The target is the bacterial endoribonuclease YbeY, an enzyme involved in ribosomal RNA maturation. The site spans a beta sheet and neighboring helices and loops, with hydrophobic side chains bordered by charged ones. All structures and binding effects described here are computed predictions rather than measurements.

Target sequence: MSMPPLLEVRNAQRRVRVDLALLQQFSERALHLILKSARIDSGDLQKLRAVSVVFLSDRRMAALHRQFMNMKGATDVITFQHGEIVVSVETAQRNAIRFGTSAREEIKLYIVHGLLHLAGFADTTAAKARKMEAIQGRVVAAANLAAEAQHGGRGI

Starting minibinder (63 residues): MKNKKKGVIELTIKEQIELYLFLAKELGDPEEYELAKEAYKNPPKEPESYREFQERVREVRKK

Backbone model:
Amino acid sequence: MSMPPLLEVRNAQRRVRVDLALLQQFSERALHLILKSARIDSGDLQKLRAVSVVFLSDRRMAALHRQFMNMKGATDVITFQHGEIVVSVETAQRNAIRFGTSAREEIKLYIVHGLLHLAGFADTTAAKARKMEAIQGRVVAAANLAAEAQHGGRGI
Amino acid sequence: MKNKKKGVIELTIKEQIELYLFLAKELGDPEEYELAKEAYKNPPKEPESYREFQERVREVRKK
Repeated sequence: MSMPPLLEVRNAQRRVRVDLALLQQFSERALHLILKSARIDSGDLQKLRAVSVVFLSDRRMAALHRQFMNMKGATDVITFQHGEIVVSVETAQRNAIRFGTSAREEIKLYIVHGLLHLAGFADTTAAKARKMEAIQGRVVAAANLAAEAQHGGRGI
Repeated sequence: MKNKKKGVIELTIKEQIELYLFLAKELGDPEEYELAKEAYKNPPKEPESYREFQERVREVRKK
């Protein structure tokens, strides 16, 4: 019997305030939705023993980006094969301004992006990127709605 | 040289150790980092998760 991966959200930065309890619960809901979806092939993700989501500053993200990808500067999310999803919360904040969203919703997108990569999705072509983006948005929306239902939200 | 076909960064055992030591430093205090280095003097033969790495650090602290 295969147990789902244990997911932990950890904060390694103090530049941007984050609600860890909220993001932990969101990430667990998103993982559950991905693993249970008949339309999402999640076999690689289901095989992991654990998933670690770690929030970093731009400075620390840039160090990882240089060390493991030989690229300069920070980026929004990097996903490592054994279940590590590292996110720059400062990049999320800037992108929230750019796209007219919130840092929290950007962080949610980056977490789901990492989970889909761990599930085996790629964004190496424009077609694959569009498909992944669509699934990403649906998972975030569904995980947000599940939180509303759990708090007794009105059934509209 | 990293294989990016699936959108994840693939790691050798040495690279996994480097990543986990980096994360231990960012998430822990300086003592946690030194204990992590001690734990990896005997590196795992197979890939491990960050959680399993943290358990190894706790074993070192108990000694």

The binder's N-terminal loop runs along target T79 to Q81. Its helix 1 covers target L64, F68 and F80, and its helix 3 approaches target L6, E8 and R49. Each design is compared with its parent, the best design up to that point.

## Design 1: L19->K

L19->K, in helix 1, scores far below the parent. The leucine lies against target F68, F80 and E84, whereas the lysine version yields no reliable binding pose. Burying a charge beside aromatic rings is probably too costly, even with a glutamate nearby. Leucine stays.

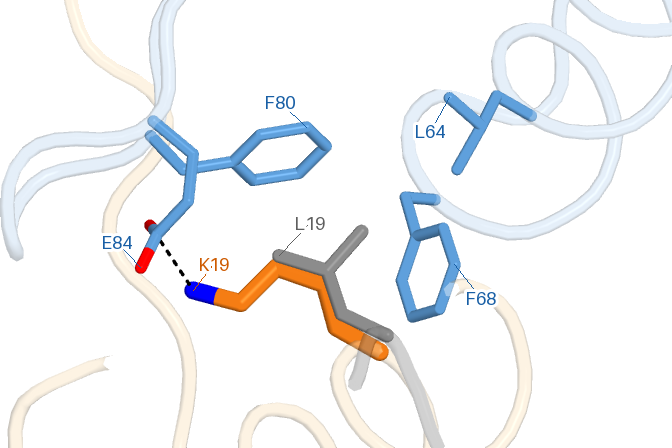
L19->K, with the old side chain in gray, the new one in orange, and target L64, F68, F80 and E84 in blue. In every panel, a dashed line is a polar contact in that particular model; a bond that most other predictions lack is treated as absent in the text.

## Design 2: R51->E

In helix 3, R51->E ranks lower and is dropped. Arginine touches target L6 and A50 and forms a salt bridge with target E8. Glutamate gives up those contacts and puts a negative charge near E8, likely turning attraction into repulsion.

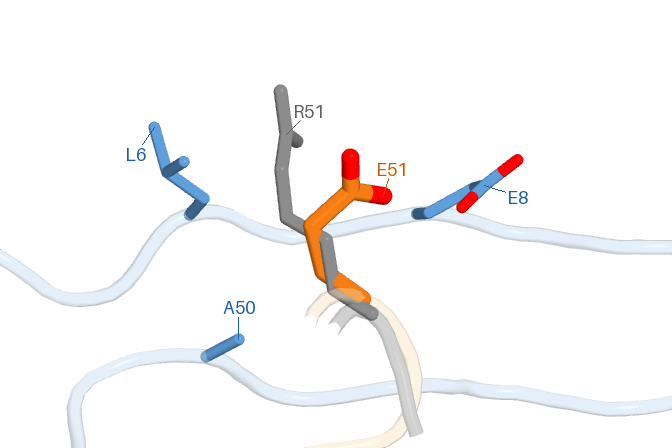
R51->E beside target L6, E8 and A50.

## Design 3: E26->A

The helix 1 substitution E26->A outperforms the parent in silico and is carried forward. Alanine still touches target R60 but loses the salt bridge to it. Along the same helix, binder E15 gains contact with target F68, and binder L19 with target L64. The smaller side chain may let the helix seat better, outweighing the ion pair.

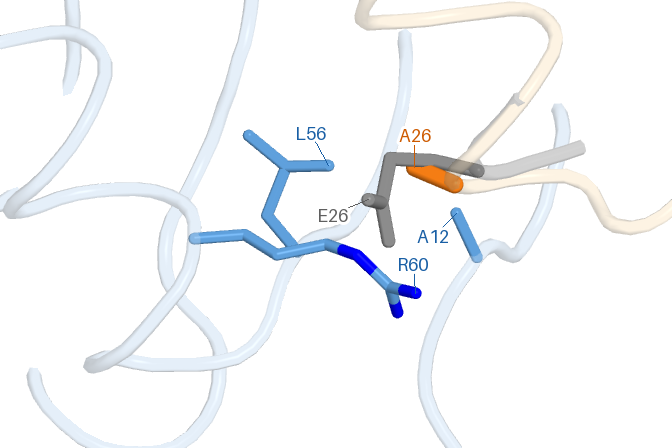
E26->A with target A12, L56 and R60.

## Design 4: I9->L/E52->D

I9->L/E52->D, in the N-terminal loop and helix 3, scores level with the parent and is not kept. Leucine preserves the contacts with target M69 and F80 and the backbone hydrogen bonds to target T79 and Q81, and also reaches target I78. The shorter aspartate retains the salt bridge to target R49 but loses the packing against it. Both substitutions conserve the main chemistry.

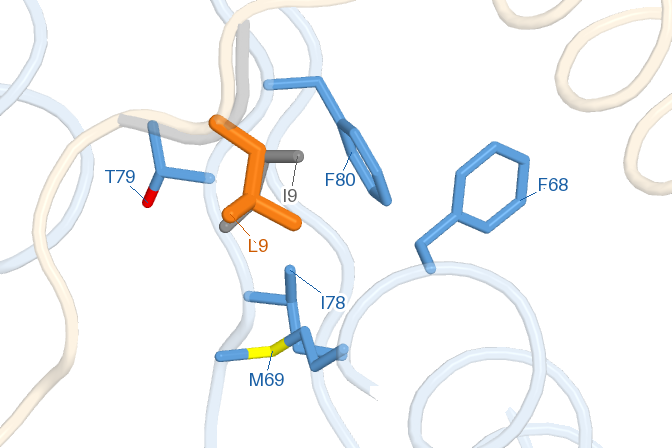
I9->L among target F68, M69, I78, T79 and F80.

## Design 5: R51->F

The calculation favors R51->F, which joins the parent. The salt bridge to target E8 gives way to a ring resting on target L6. Binder Y50 and Q54 gain hydrogen bonds to target R10 and E8, respectively, and binder L23 meets target V54. The benefit may come from both the nonpolar contact and these surrounding adjustments.

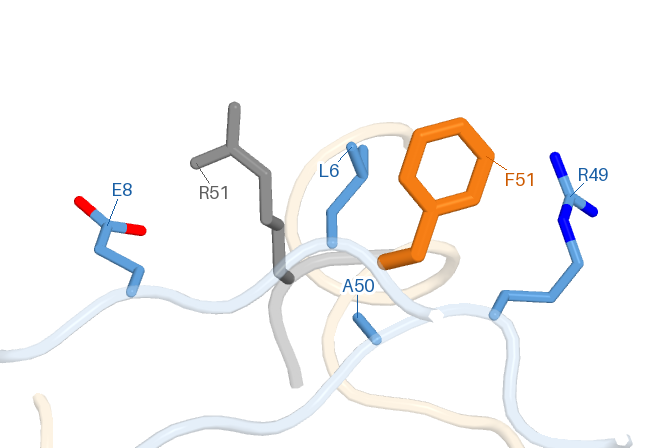
R51->F near target L6, E8, R49 and A50.

## Design 6: L11->A

L11->A, in the loop before helix 1, leaves the ranking essentially unchanged. Leucine sits against target F68 and F80, while alanine only grazes target F80 and H82. New contacts, including those from binder Q16 and Y20 to target H82, may compensate. The parent keeps leucine.

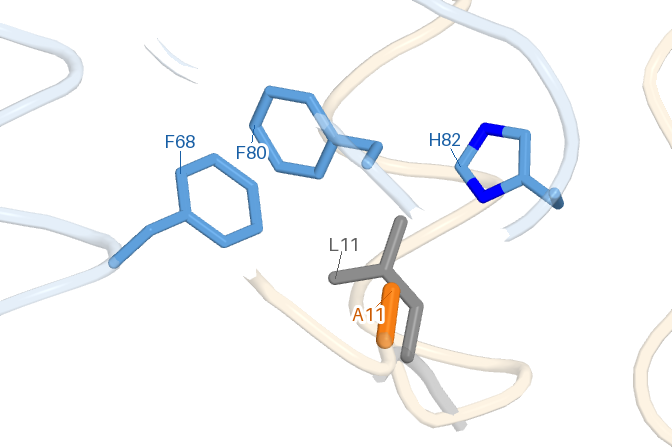
L11->A with target F68, F80 and H82.

## Design 7: E15->Y

E15->Y, in helix 1, is far inferior by the score and is discarded. Glutamate lies against target F68, but tyrosine hardly reaches it, so the added ring brings no real aromatic packing. Binder E18 also loses its hydrogen bond to target Q67, although binder Q16 gains one to target H82. These modest changes do not explain so large a drop.

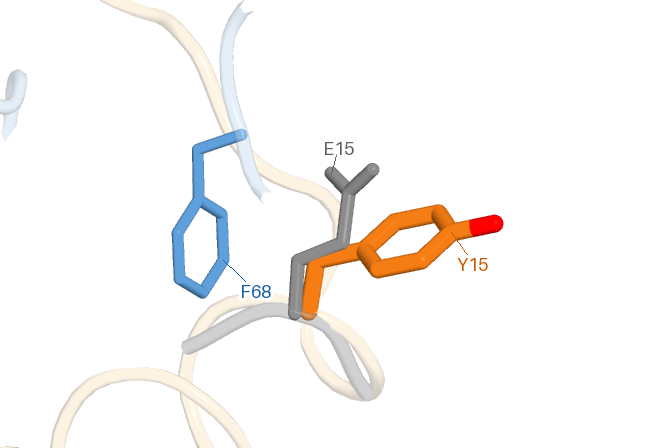
E15->Y next to target F68.

## Design 8: L27->F

Late in helix 1, L27->F ranks about even with the parent and is not adopted. Phenylalanine keeps leucine's contacts with target R10 and A12 and adds target N11 and V54. Meanwhile, binder E15 and E18 let go of target F68 and Q67. Gains at one end of the helix may cancel losses at the other.

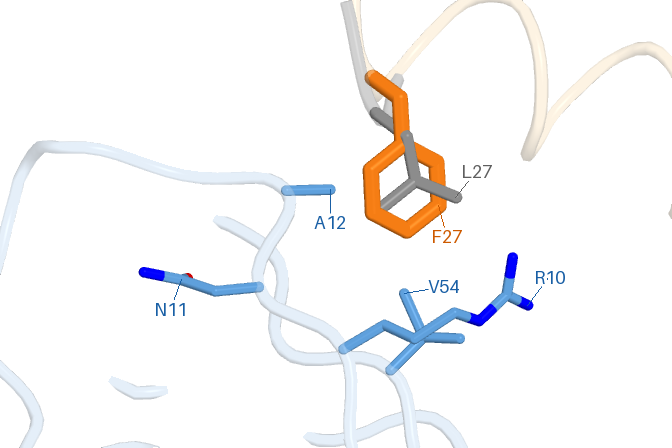
L27->F with target R10, N11, A12 and V54.

## Design 9: F51->L

F51->L makes no appreciable difference to the score, so phenylalanine remains. The contact moves from target L6 to target A50, and binder Y50 loses its hydrogen bond to target R10. An aromatic ring appears unnecessary at this helix 3 position.

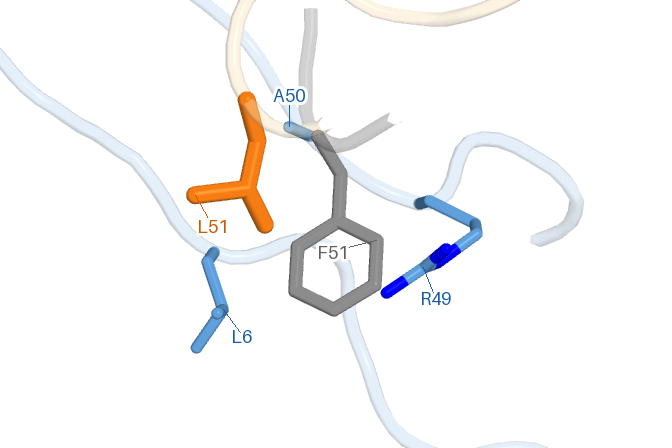
F51->L beside target L6, R49 and A50.

## Design 10: E15->V

E15->V underperforms by a wide margin in silico and is dropped. Valine still touches target F68, but binder E10, L11 and E18 lose interactions with target Q81, F68 and Q67, respectively. Like tyrosine, valine removes a negative charge near the start of helix 1, where glutamate tends to stabilize a helix. That may matter more than the direct contact.

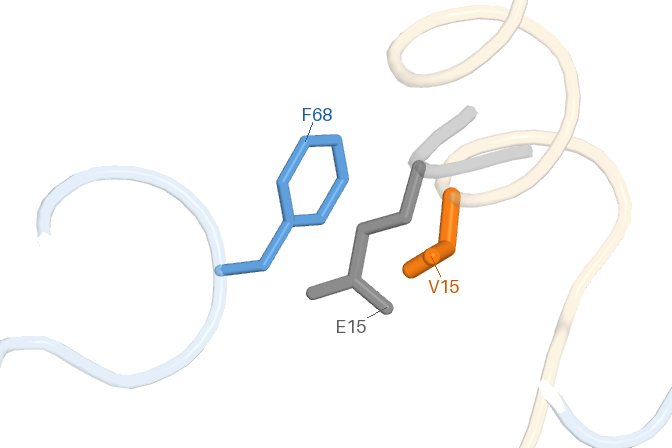
E15->V next to target F68.

## Design 11: K5->Y

The calculation is indifferent to K5->Y, in the N-terminal loop. Lysine has no persistent partner on the target, while tyrosine leans on target T124. This peripheral contact seems to add little, and lysine is retained.

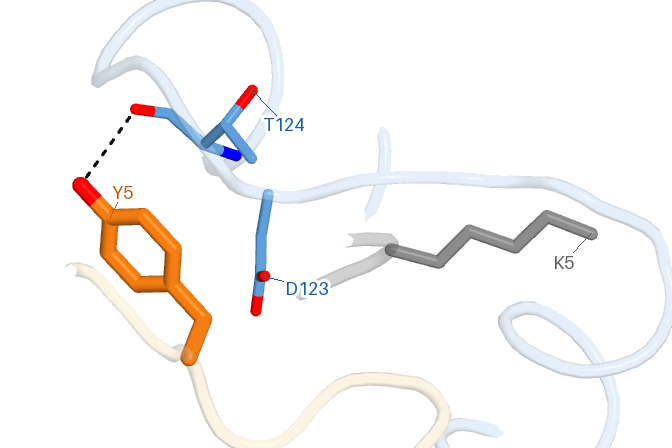
K5->Y near target D123 and T124, with the old binder laid onto the new pose.

## Design 12: E32->T

E32->T, in helix 2, scores about the same as the parent and is set aside. The salt bridge to target R10 disappears, and threonine finds no lasting contact. Helix 1 gains some interactions and loses others, so the bridge appears either dispensable or readily offset.

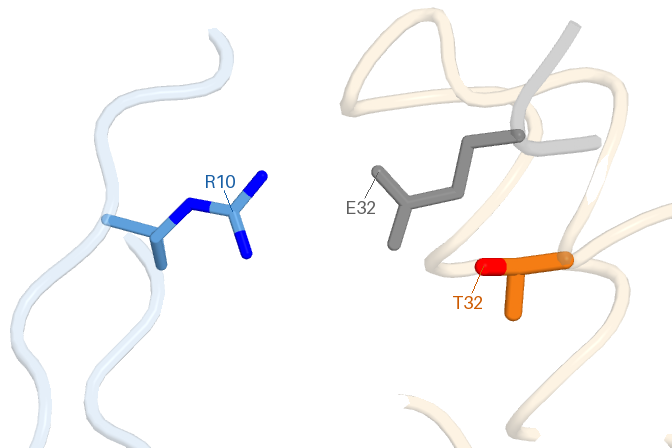
E32->T with target R10.

## Design 13: S49->G/Q54->T

S49->G/Q54->T, just before and within helix 3, ranks higher and becomes the parent. Position 49 only brushes the target, at R49 and H82 as serine and at H82 and E84 as glycine. Threonine loses glutamine's hydrogen bond to target E8, while binder L23 gains contact with target V86. The local contacts do not explain the improvement, and neither substitution can be credited alone.

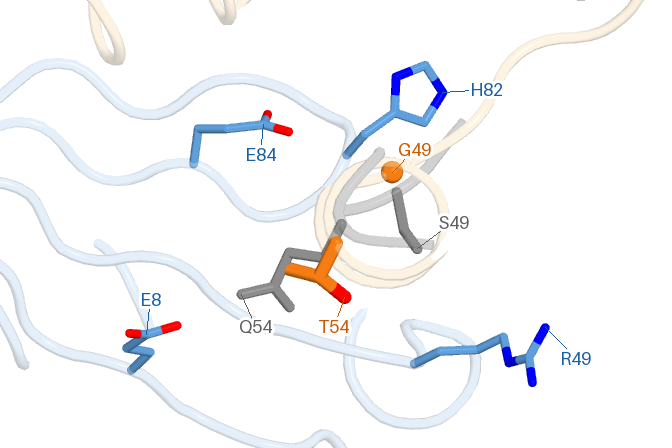
S49->G/Q54->T with target E8, R49, H82 and E84.

## Design 14: V8->Y/L23->F

V8->Y/L23->F, in the N-terminal loop and helix 1, is strongly disfavored by the calculation and is discarded. Tyrosine keeps valine's contacts with target T79, Q81 and H117 but loses target L118. Phenylalanine retains target V54 and V86 and adds target E84. The pose shifts, and helix 1 loses contacts with target L64, Q67 and F68. One or both rings may be too bulky for the original fit.

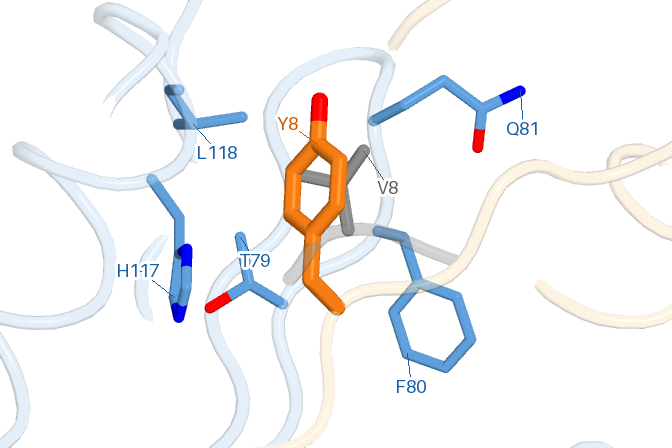
V8->Y among target T79, F80, Q81, H117 and L118.

## Design 15: G49->S/F51->E

G49->S/F51->E scores far below the parent, which is retained. Serine, like glycine, makes only glancing contact. Glutamate touches target A50 in place of target L6 and R49, while binder Y50 loses its hold on target E8 and binder L23 leaves target V86. Weakened packing on the sheet is a plausible cause, but the two substitutions' shares cannot be separated.

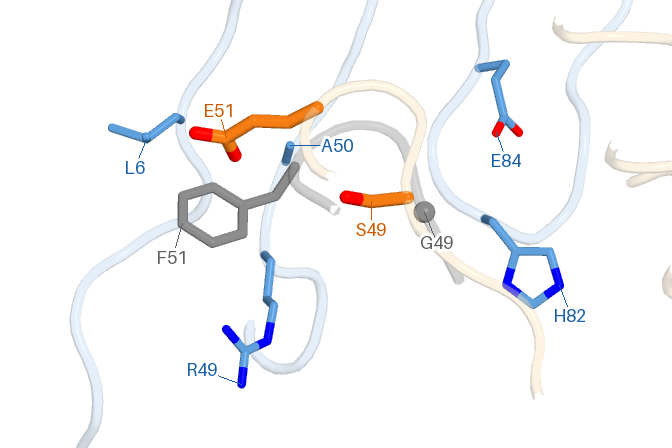
G49->S/F51->E with target L6, R49, A50, H82 and E84.

## Design 16: A26->E/F51->E

A26->E/F51->E ranks alongside the parent and is not carried forward. Binder E26 regains its salt bridge to target R60 and touches target L56, while binder E51 has no stable contact. The pose shifts, bringing binder E18 and F22 onto target F68 and binder Y20 onto target H82, though other contacts break. This rearrangement may explain why glutamate at 51 is tolerated here.

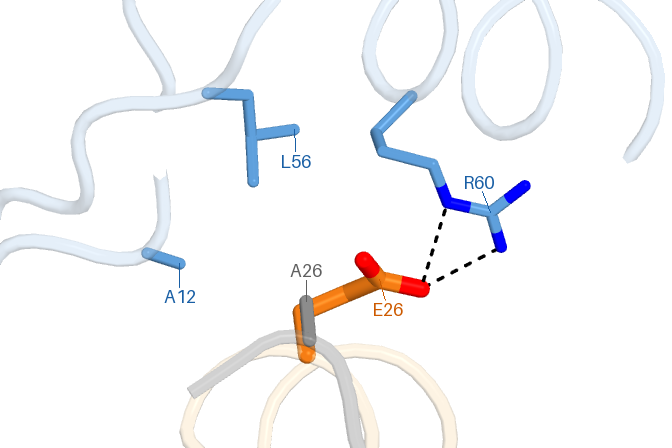
A26->E, from the paired substitution, with target A12, L56 and R60.

## Design 17: A26->E

On its own, A26->E is inferior by the score, so alanine stays. The salt bridge to target R60 returns, but binder L11 loses its backbone hydrogen bond to target Q81, and binder L23 loses target V86. As in design 3, the ion pair seems not to repay contacts lost elsewhere.

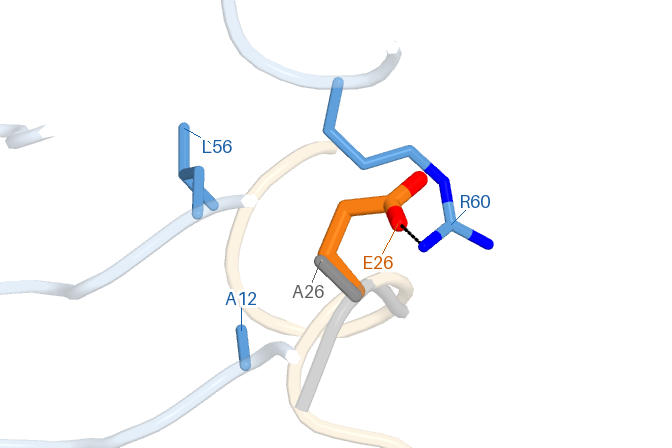
A26->E alone, with target A12, L56 and R60.

## Overall result

Design 13 is the best overall. It carries E26->A/S49->G/R51->F/Q54->T, ranks far higher than the start, and has a confidently predicted interface.

Final sequence: MKNKKKGVIELTIKEQIELYLFLAKALGDPEEYELAKEAYKNPPKEPEGYFEFTERVREVRKK

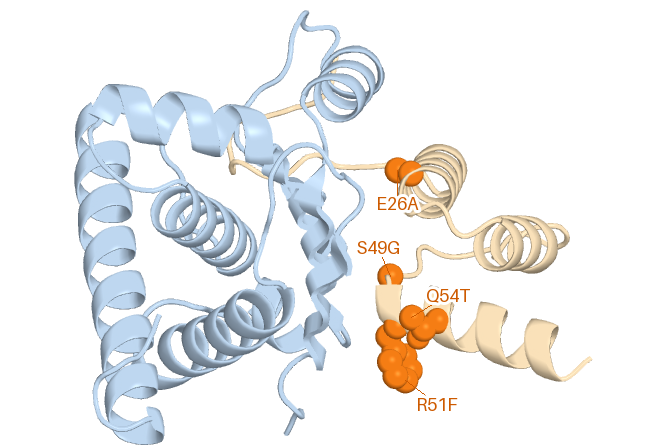
The final complex, with the target in pale blue, the binder in pale orange, and side chains that differ from the start as orange spheres.

## What the predictions favor

The modelled interface rests on a hydrophobic face of binder helix 1. Binder L19 covers target L64, F68 and F80, supported by binder F22, L23 and L27 on the adjoining surface. In the loop, binder V8 and I9 supply aliphatic packing, and the backbone at position 9 pairs with target T79 and Q81. Binder Y20 hydrogen bonds to target E84, and binder Y50 to target E8 and R10, although neither tyrosine is varied here.

On the binder, the predictions favor leucine at 19, glutamate at 15, alanine at 26, phenylalanine or leucine at 51, and G49 together with T54. They disfavor lysine at 19, tyrosine or valine at 15, and the paired aromatic substitutions at 8 and 23. Glutamate at 26 or 51 is disfavored singly, though the pair is tolerated in a shifted pose. Larger rings at 5 and 27 bring no predicted gain, and an extra salt bridge need not help, so each new contact is best weighed against what changes across the rest of the interface.